The target is a DUF4325 domain-containing protein from Methanobrevibacter.

Target sequence: MINEIKLADTINSNLGMRFAAEDLFNNLINDAPEIVMNFENVNFMSRSFAQEYVYQKEKNNSITIIEKNMPQNVKEMINIVISSLDD

Starting minibinder: SQRELRAALQALIDEPELSKKDIEQAIEIAREIAGTPEGREVIYKLAKKLGNNPEAQPELDRILDEAGEAERAAQ

The two are predicted to dock like this:
Amino acid sequence: MINEIKLADTINSNLGMRFAAEDLFNNLINDAPEIVMNFENVNFMSRSFAQEYVYQKEKNNSITIIEKNMPQNVKEMINIVISSLDD
Amino acid sequence: SQRELRAALQALIDEPELSKKDIEQAIEIAREIAGTPEGREVIYKLAKKLGNNPEAQPELDRILDEAGEAERAAQ
């Protein structure tokens, strides 16, 4: 069974607050081996949210996260955050 | 007022290009309005417009993180 989370509906079309990323992962269904993060209708992701999101994915590495419909600006922010970690 | 500050920030966001002085002014307004959800929505528009601007993005991150910590502590 694949669980899908529409981030704009679950959180907000603007993914702006670090604690919202933390809460997203704290509320995940523990039994699901795969979760689809659906970025449909997401307009913006702050760097703070992106940092927490990337950290939480690494912390919860037993869950396979599949990302759909990610807008280019969100992809760019995620890539910036990932690049910062490699430094 | 908060409404006037939000409108002022929106006007800066609506400009096709922002000077360095405009960016500094936008950040000052952002500090004043970050305490409310309505203010934060305008700040998100500013952050989206500016992208990963090295002069602005770290300050906007701090503003939003502080607002989030305050909101979380109040819950």

All structures and effects described here come from computer prediction, with no binding measured.

Round 1 changes binder Gly51 to Gln and Glu66 to Ala, and predicted affinity increases. Where glycine made no lasting contact, Gln51 reaches from its loop to hydrogen-bond with the backbone of target Asn73. Position 66 stays out of the interface. Binder Gln57 gains packing on target Arg47, and binder Asp61 bonds to the backbone of target Arg47 and Ser48, while binder Asn52 leaves target Ile80 and binder Asp65 loses its bond to Ser48. Gln51 is the likelier contributor, though it is not tested alone. This design becomes the template.

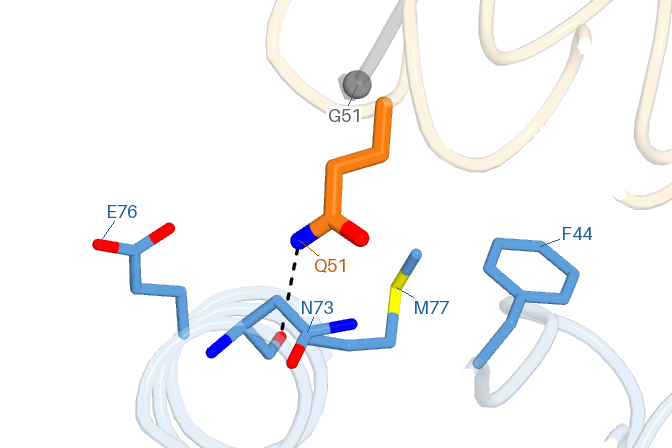
Gly51 to Gln near target Phe44, Asn73, Glu76 and Met77, with the old side chain gray, the new one orange and target residues blue. In every panel, a dashed line is a polar contact in that particular model; the text goes by what most predictions agree on, which may be fewer bonds.

Round 2 mutates Tyr44 to Lys, which is predicted to weaken binding sharply. In the template, this helix 3 tyrosine lies against target Asn14, Gly16 and Phe44. With lysine, the model cannot place the binder reliably. A flexible, charged chain is probably a poor substitute for a flat ring on this uncharged patch.

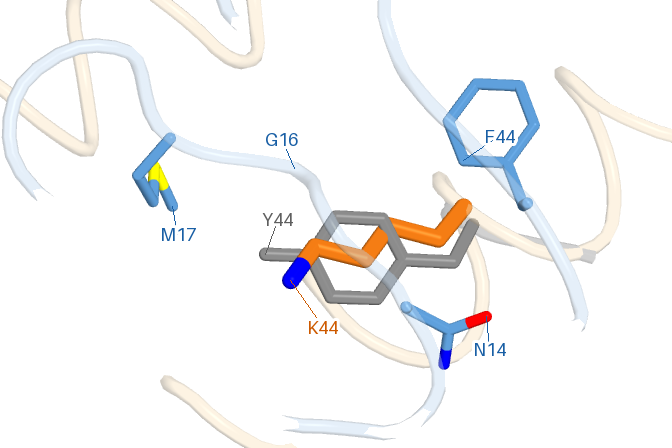
Tyr44 to Lys, overlaid on the template pose, with target Asn14, Gly16, Met17 and Phe44.

Round 3 combines Ala47 to Ser, Asp65 to His and Arg72 to His, and comes out far behind in the prediction. No dependable complex emerges. In the template, binder Ala47 rests on target Phe44, while on helix 4 Asp65 and Arg72 form salt bridges with target Arg18 and Asp23, respectively. Giving up those charge pairs is a plausible cost, but the mutations cannot be separated.

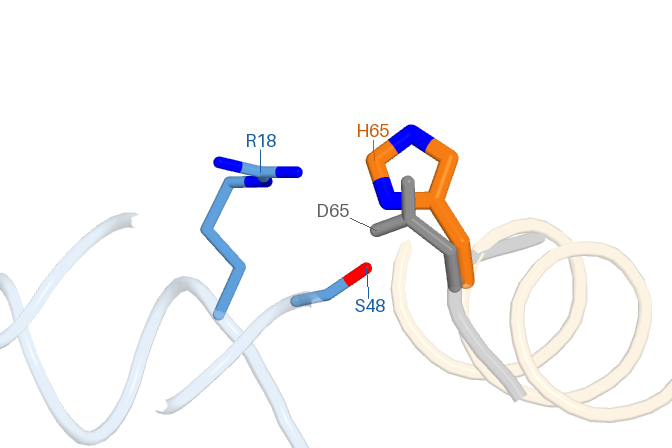
Asp65 to His, overlaid on the template pose, with target Arg18 and Ser48.

In round 4, Glu28 to Arg leaves predicted affinity essentially unchanged. Neither side chain engages the target from this site on helix 2, which may be why the charge reversal is tolerated. The template is kept.

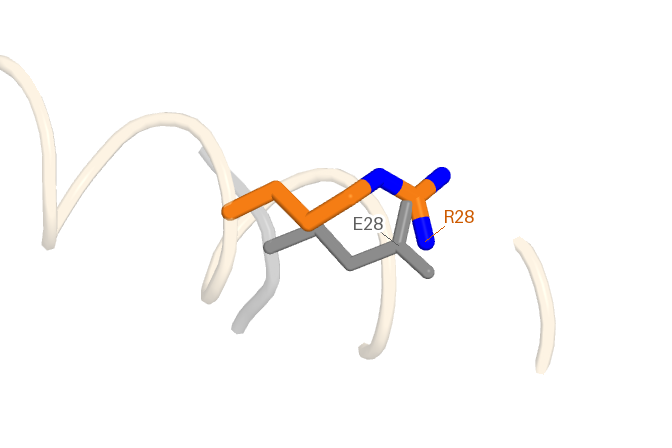
Glu28 to Arg, with no target residue near enough to show.

With Tyr44 to Lys, Ala47 to Thr and Leu64 to Gly in round 5, the modelled interface deteriorates severely. The binding arrangement becomes uncertain. All these binder positions border target Phe44, although Leu64 only grazes it. Lys44 has a similar effect alone, so little can be learned about the other mutations.

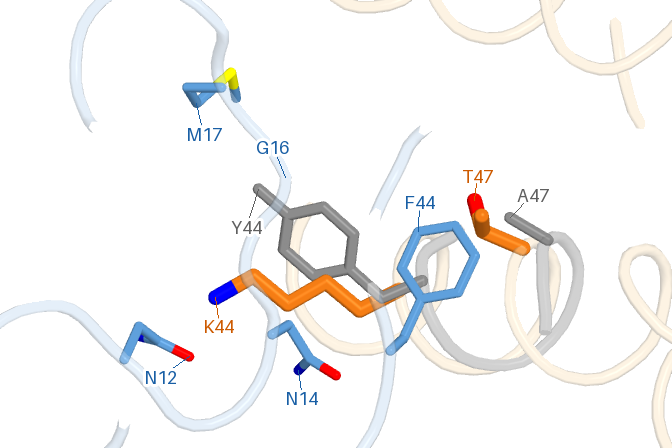
Tyr44 to Lys and Ala47 to Thr, overlaid on the template pose, with target Asn12, Asn14, Gly16, Met17 and Phe44.

Round 6, Glu4 to Arg with Gln57 to Asp, is predicted to bind much worse. Position 4, on helix 1, has no steady partner before or after. On helix 4, Asp57 trades glutamine's hydrogen bond and packing against target Arg47 for a salt bridge, while binder Asp61 loses its packing on Arg47 and its bonds to the target backbone there. The new acid may compete with Asp61 for the same arginine.

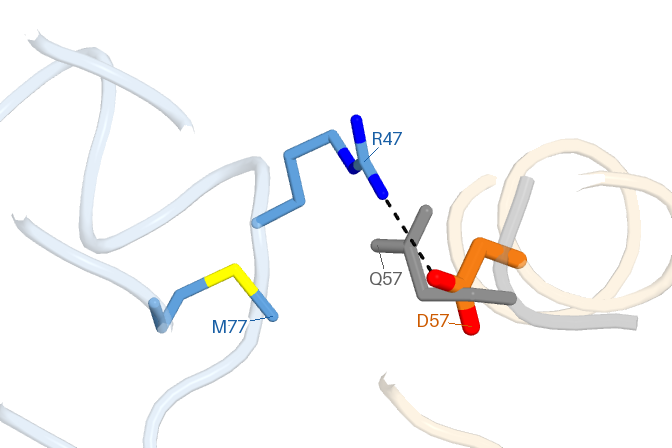
Gln57 to Asp beside target Arg47 and Met77.

Round 7 takes Gln51 to Leu, and predicted affinity decreases steeply. Leucine packs against target Asn73, Glu76 and Met77, but its side chain cannot hydrogen-bond to the Asn73 backbone. Binder Gln57 and Asp61 also loosen their hold on target Arg47, although binder Asp65 regains its bond to target Ser48. This single mutation suggests that glutamine's polar bond is worth more here than broader hydrophobic contact.

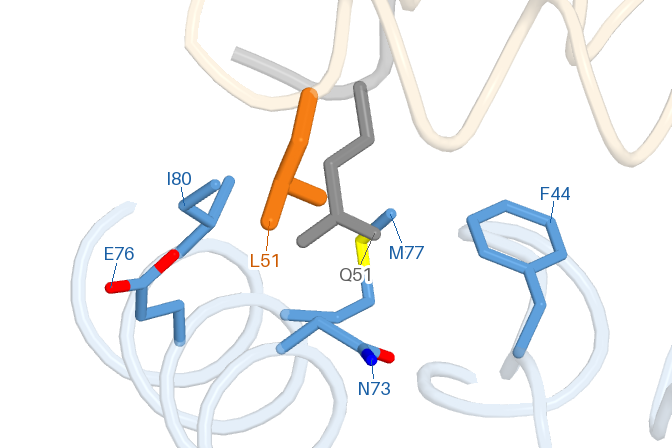
Gln51 to Leu among target Phe44, Asn73, Glu76, Met77 and Ile80.

Together, Glu41 to Arg, Leu64 to Ile and Glu71 to Lys in round 8 are predicted to weaken binding greatly. The model finds no convincing placement. The original residues only brush the target: Glu41 at Asn12 and Asn14, Leu64 at Gly16, Met17 and Phe44, and Glu71 at Phe19. Such light contacts do not explain the loss.

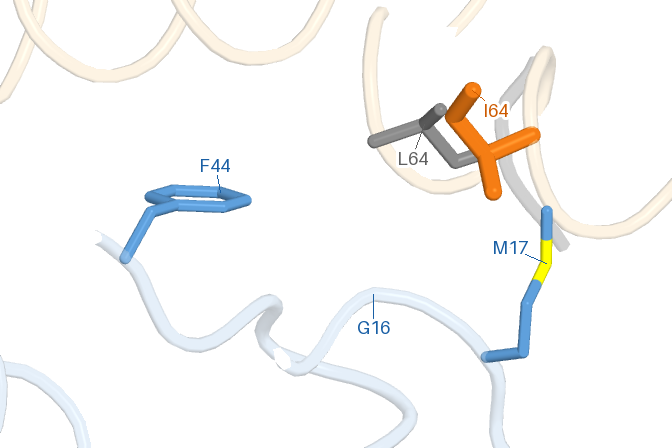
Leu64 to Ile, overlaid on the template pose, with target Gly16, Met17 and Phe44.

Round 9 changes Tyr44 to Trp and comes out behind in the prediction. Tryptophan keeps the contacts with target Asn14, Gly16 and Phe44 and adds Met17, while binder Asp61 loses its bond to the target Arg47 backbone. The penalty is smaller than with lysine, suggesting that the site prefers a ring and accommodates tyrosine's size better.

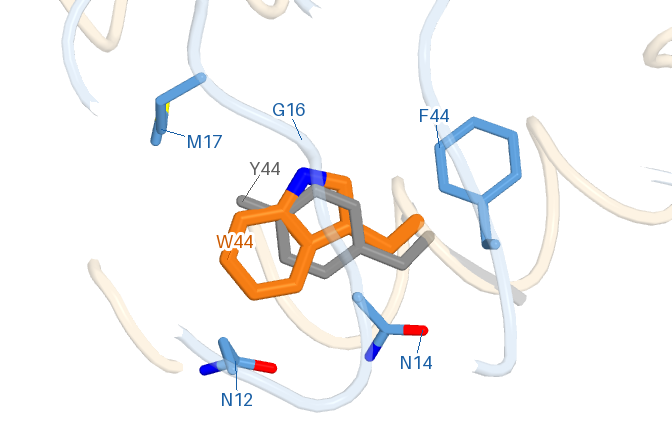
Tyr44 to Trp against target Asn12, Asn14, Gly16, Met17 and Phe44.

In round 10, Lys48 to Gln, Asp61 to Ile and Glu71 to Arg bring a large decrease in predicted affinity. The binder's position is left unresolved. In the template, binder Lys48 hydrogen-bonds to target Asn43 and leans on target Phe44, and Asp61 bonds to target Arg47 and Ser48. Isoleucine has no polar group to replace that carboxylate, making it a reasonable but unproven suspect.

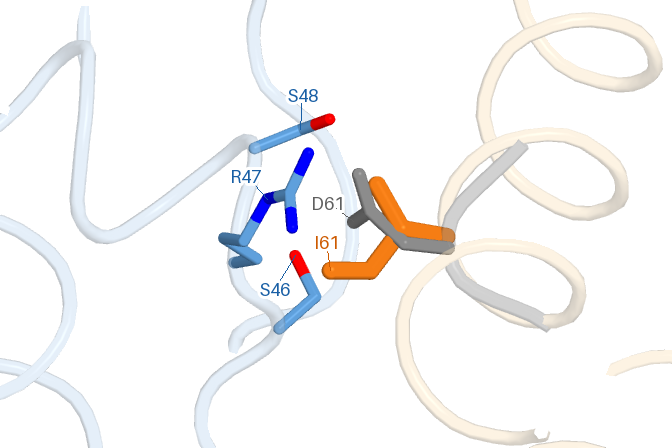
Asp61 to Ile, overlaid on the template pose, with target Ser46, Arg47 and Ser48.

Round 11 pairs Arg40 to Ser with Gly68 to Phe, and the modelled interface deteriorates. Position 40 gives up a faint contact with target Met17. Phe68, on helix 4, covers target Asn14, Gly16, Met17 and Phe44, much the same patch that binder Tyr44 uses. The binder shifts: its Leu64 gains packing on target Phe44, but Tyr44 leaves target Gly16 and Asp61 loses its bonds to the target backbone. The added ring seems to crowd an occupied site.

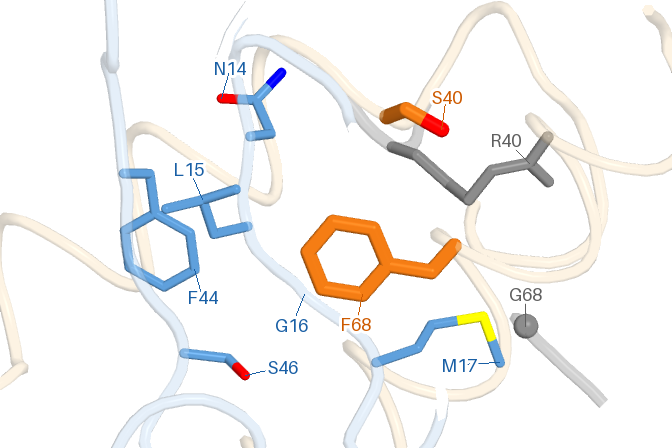
Gly68 to Phe and Arg40 to Ser, with the old binder overlaid on the new pose, near target Asn14, Leu15, Gly16, Met17, Phe44 and Ser46.

Round 12 introduces Ala47 to Tyr and Gln57 to Arg, and is predicted to bind far worse. Binder Tyr47 still meets target Phe44 and also reaches target Ser46 and the Arg47 backbone, but binder Arg57 puts a positive charge beside target Arg47. The binder moves, breaking the bonds from its Lys48 to target Asn43 and from its Gln51 to target Asn73. Bulk, repulsion or both could be responsible.

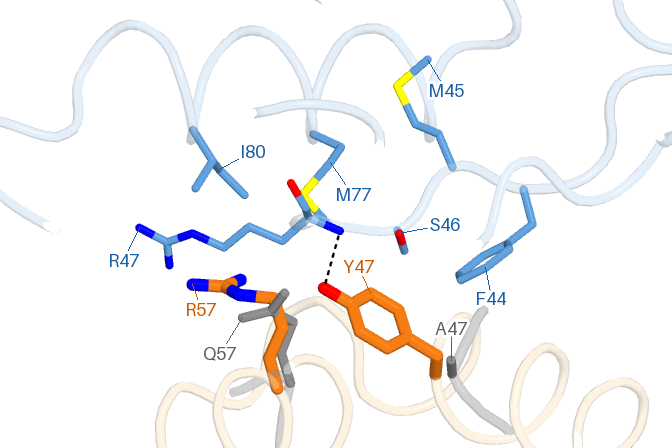
Ala47 to Tyr and Gln57 to Arg near target Phe44, Met45, Ser46, Arg47, Met77 and Ile80.

Glu41 to Thr and Asp65 to Asn, in round 13, come out far behind in the prediction. No trustworthy binding mode is found. Binder Glu41 is only at the fringe of the template's interface, whereas Asp65 pairs with target Arg18. Asparagine keeps the shape but removes the charge, which points to the salt bridge, although the Glu41 mutation may contribute.

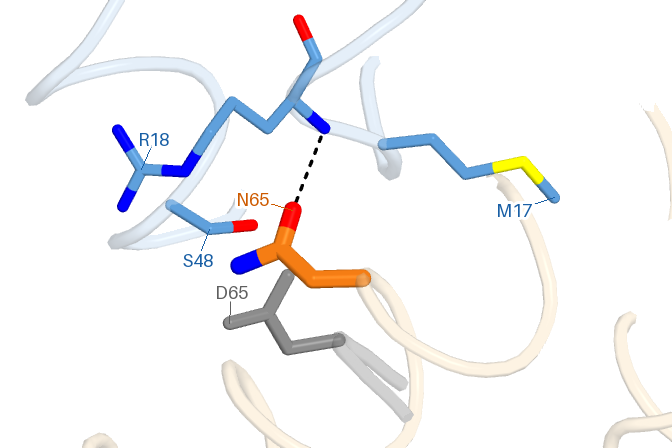
Asp65 to Asn beside target Met17, Arg18 and Ser48.

Round 14 makes Lys48 to Trp, Gln51 to Tyr and Glu71 to Pro, and predicted affinity decreases drastically. The model settles on no clear complex. Large rings replace the binder side chains that bond to target Asn43 and Asn73, and proline may distort helix 4. Any of these could account for the result.

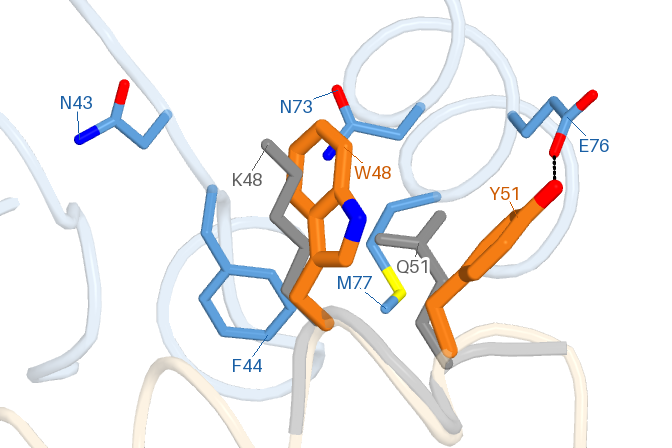
Gln51 to Tyr and Lys48 to Trp near target Asn43, Phe44, Asn73, Glu76 and Met77.

Round 15 combines Glu15 to Lys, Lys20 to Glu and Glu24 to Ala, and is predicted to strengthen binding. These positions, in a loop and helix 2, make no persistent target contact before or after. Binder Asp65 recovers its hydrogen bond to target Ser48, while binder Asp61 loses its packing on Ser48 and its bond to the target Arg47 backbone. The contacts offer no clear explanation, and an effect on the binder's own fold is only a possibility. All three mutations pass into the template.

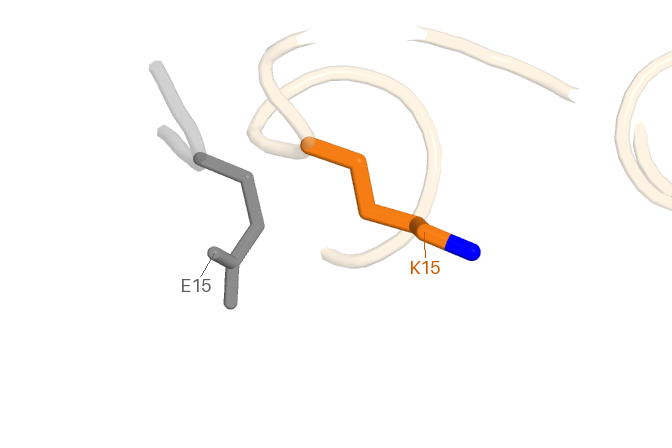
Glu15 to Lys, with no target residue within drawing range.

With Pro58 to Leu and Gln75 to Tyr in round 16, the modelled interface deteriorates badly. The docking becomes unreliable. In the template, binder Pro58 only skims target Arg47, and the terminal Gln75 has no regular partner. Proline may help shape the start of helix 4, but the contacts leave the cause open.

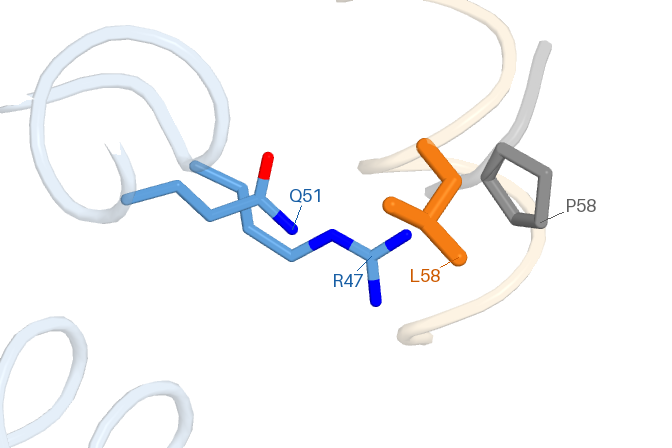
Pro58 to Leu, overlaid on the template pose, with target Arg47 and Gln51.

Round 17 changes only Gln75 to His, and the design is predicted to bind much worse. Neither residue holds a contact with the target, so the result is unexplained. It does caution against blaming Leu58 alone for round 16.

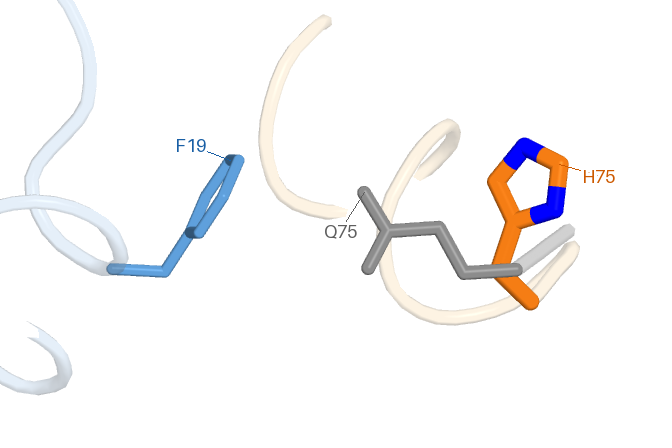
Gln75 to His near target Phe19.

In round 18, Glu71 to Met comes out ahead in the prediction. Near the end of helix 4, glutamate only grazes target Met17 and Phe19, whereas methionine packs against Phe19. A flexible, nonpolar side chain probably suits that aromatic ring better than a carboxylate does. Met71 joins the template.

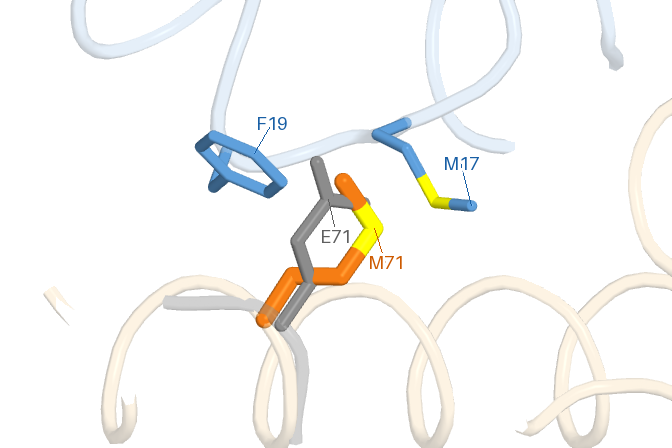
Glu71 to Met beside target Met17 and Phe19.

Round 19 applies Tyr44 to Phe, Asp61 to Gln and Asp65 to Tyr, and predicted affinity decreases heavily. The binder adopts a different pose, with its Phe44 on target Ile29, its Gln61 at target Ile5, Asn27 and Ile29, and its Tyr65 on target Thr10, Ile11, Asp23 and Leu24. Removing the acids that pair with target Arg47 and Arg18 plausibly releases it from the original site. The effect of Phe44 alone remains unknown.

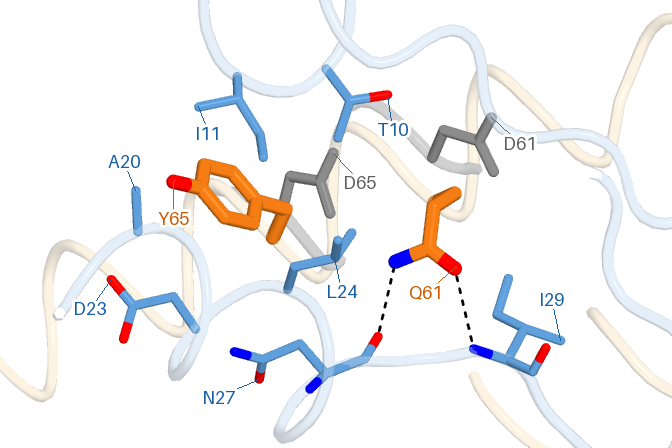
Asp61 to Gln and Asp65 to Tyr, with the old binder overlaid on the new pose, near target Thr10, Ile11, Ala20, Asp23, Leu24, Asn27 and Ile29.

The best design is the template from round 18, carrying Glu15 to Lys, Lys20 to Glu, Glu24 to Ala, Gly51 to Gln, Glu66 to Ala and Glu71 to Met. It is predicted to bind far better than the starting design, and its interface is modelled with confidence.

Best design: SQRELRAALQALIDKPELSEKDIAQAIEIAREIAGTPEGREVIYKLAKKLQNNPEAQPELDRILDAAGEAMRAAQ

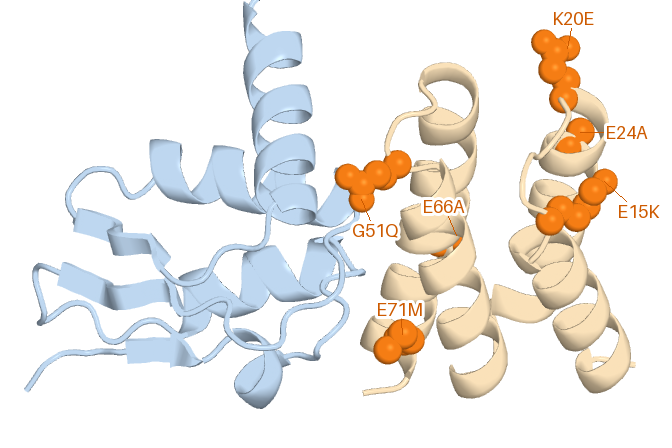
The whole complex, with the target pale blue, the binder pale orange and side chains that differ from the start as orange spheres.

Against this target, the predictions favor a binder that engages through helices 3 and 4 and the loop between them. Single mutations give the clearest preferences: tyrosine at binder position 44 over target Asn14, Gly16, Met17 and Phe44, glutamine at 51 bonding to the target Asn73 backbone, and methionine at 71 against target Phe19.

Support for the charged network comes from combined mutations and is less certain. It favors acids at binder positions 61 and 65, facing target Arg47 and Arg18 and bonding to Ser48, and arginine at 72, lying on target Phe19 and pairing with Glu22 and Asp23. Similar evidence favors Lys48 for target Asn43, neutral Gln57 beside target Arg47, and small residues at binder positions 47 and 68. Binder Arg40 and Glu41 complete the interface at target Met17 and Asn14.

The predictions argue against stripping the helix 4 acids, putting either charge at position 57, or adding bulk around Tyr44. Extra packing tends to disappoint when existing hydrogen bonds are lost, and even a position without steady contacts, such as binder Gln75, cannot be assumed free to change.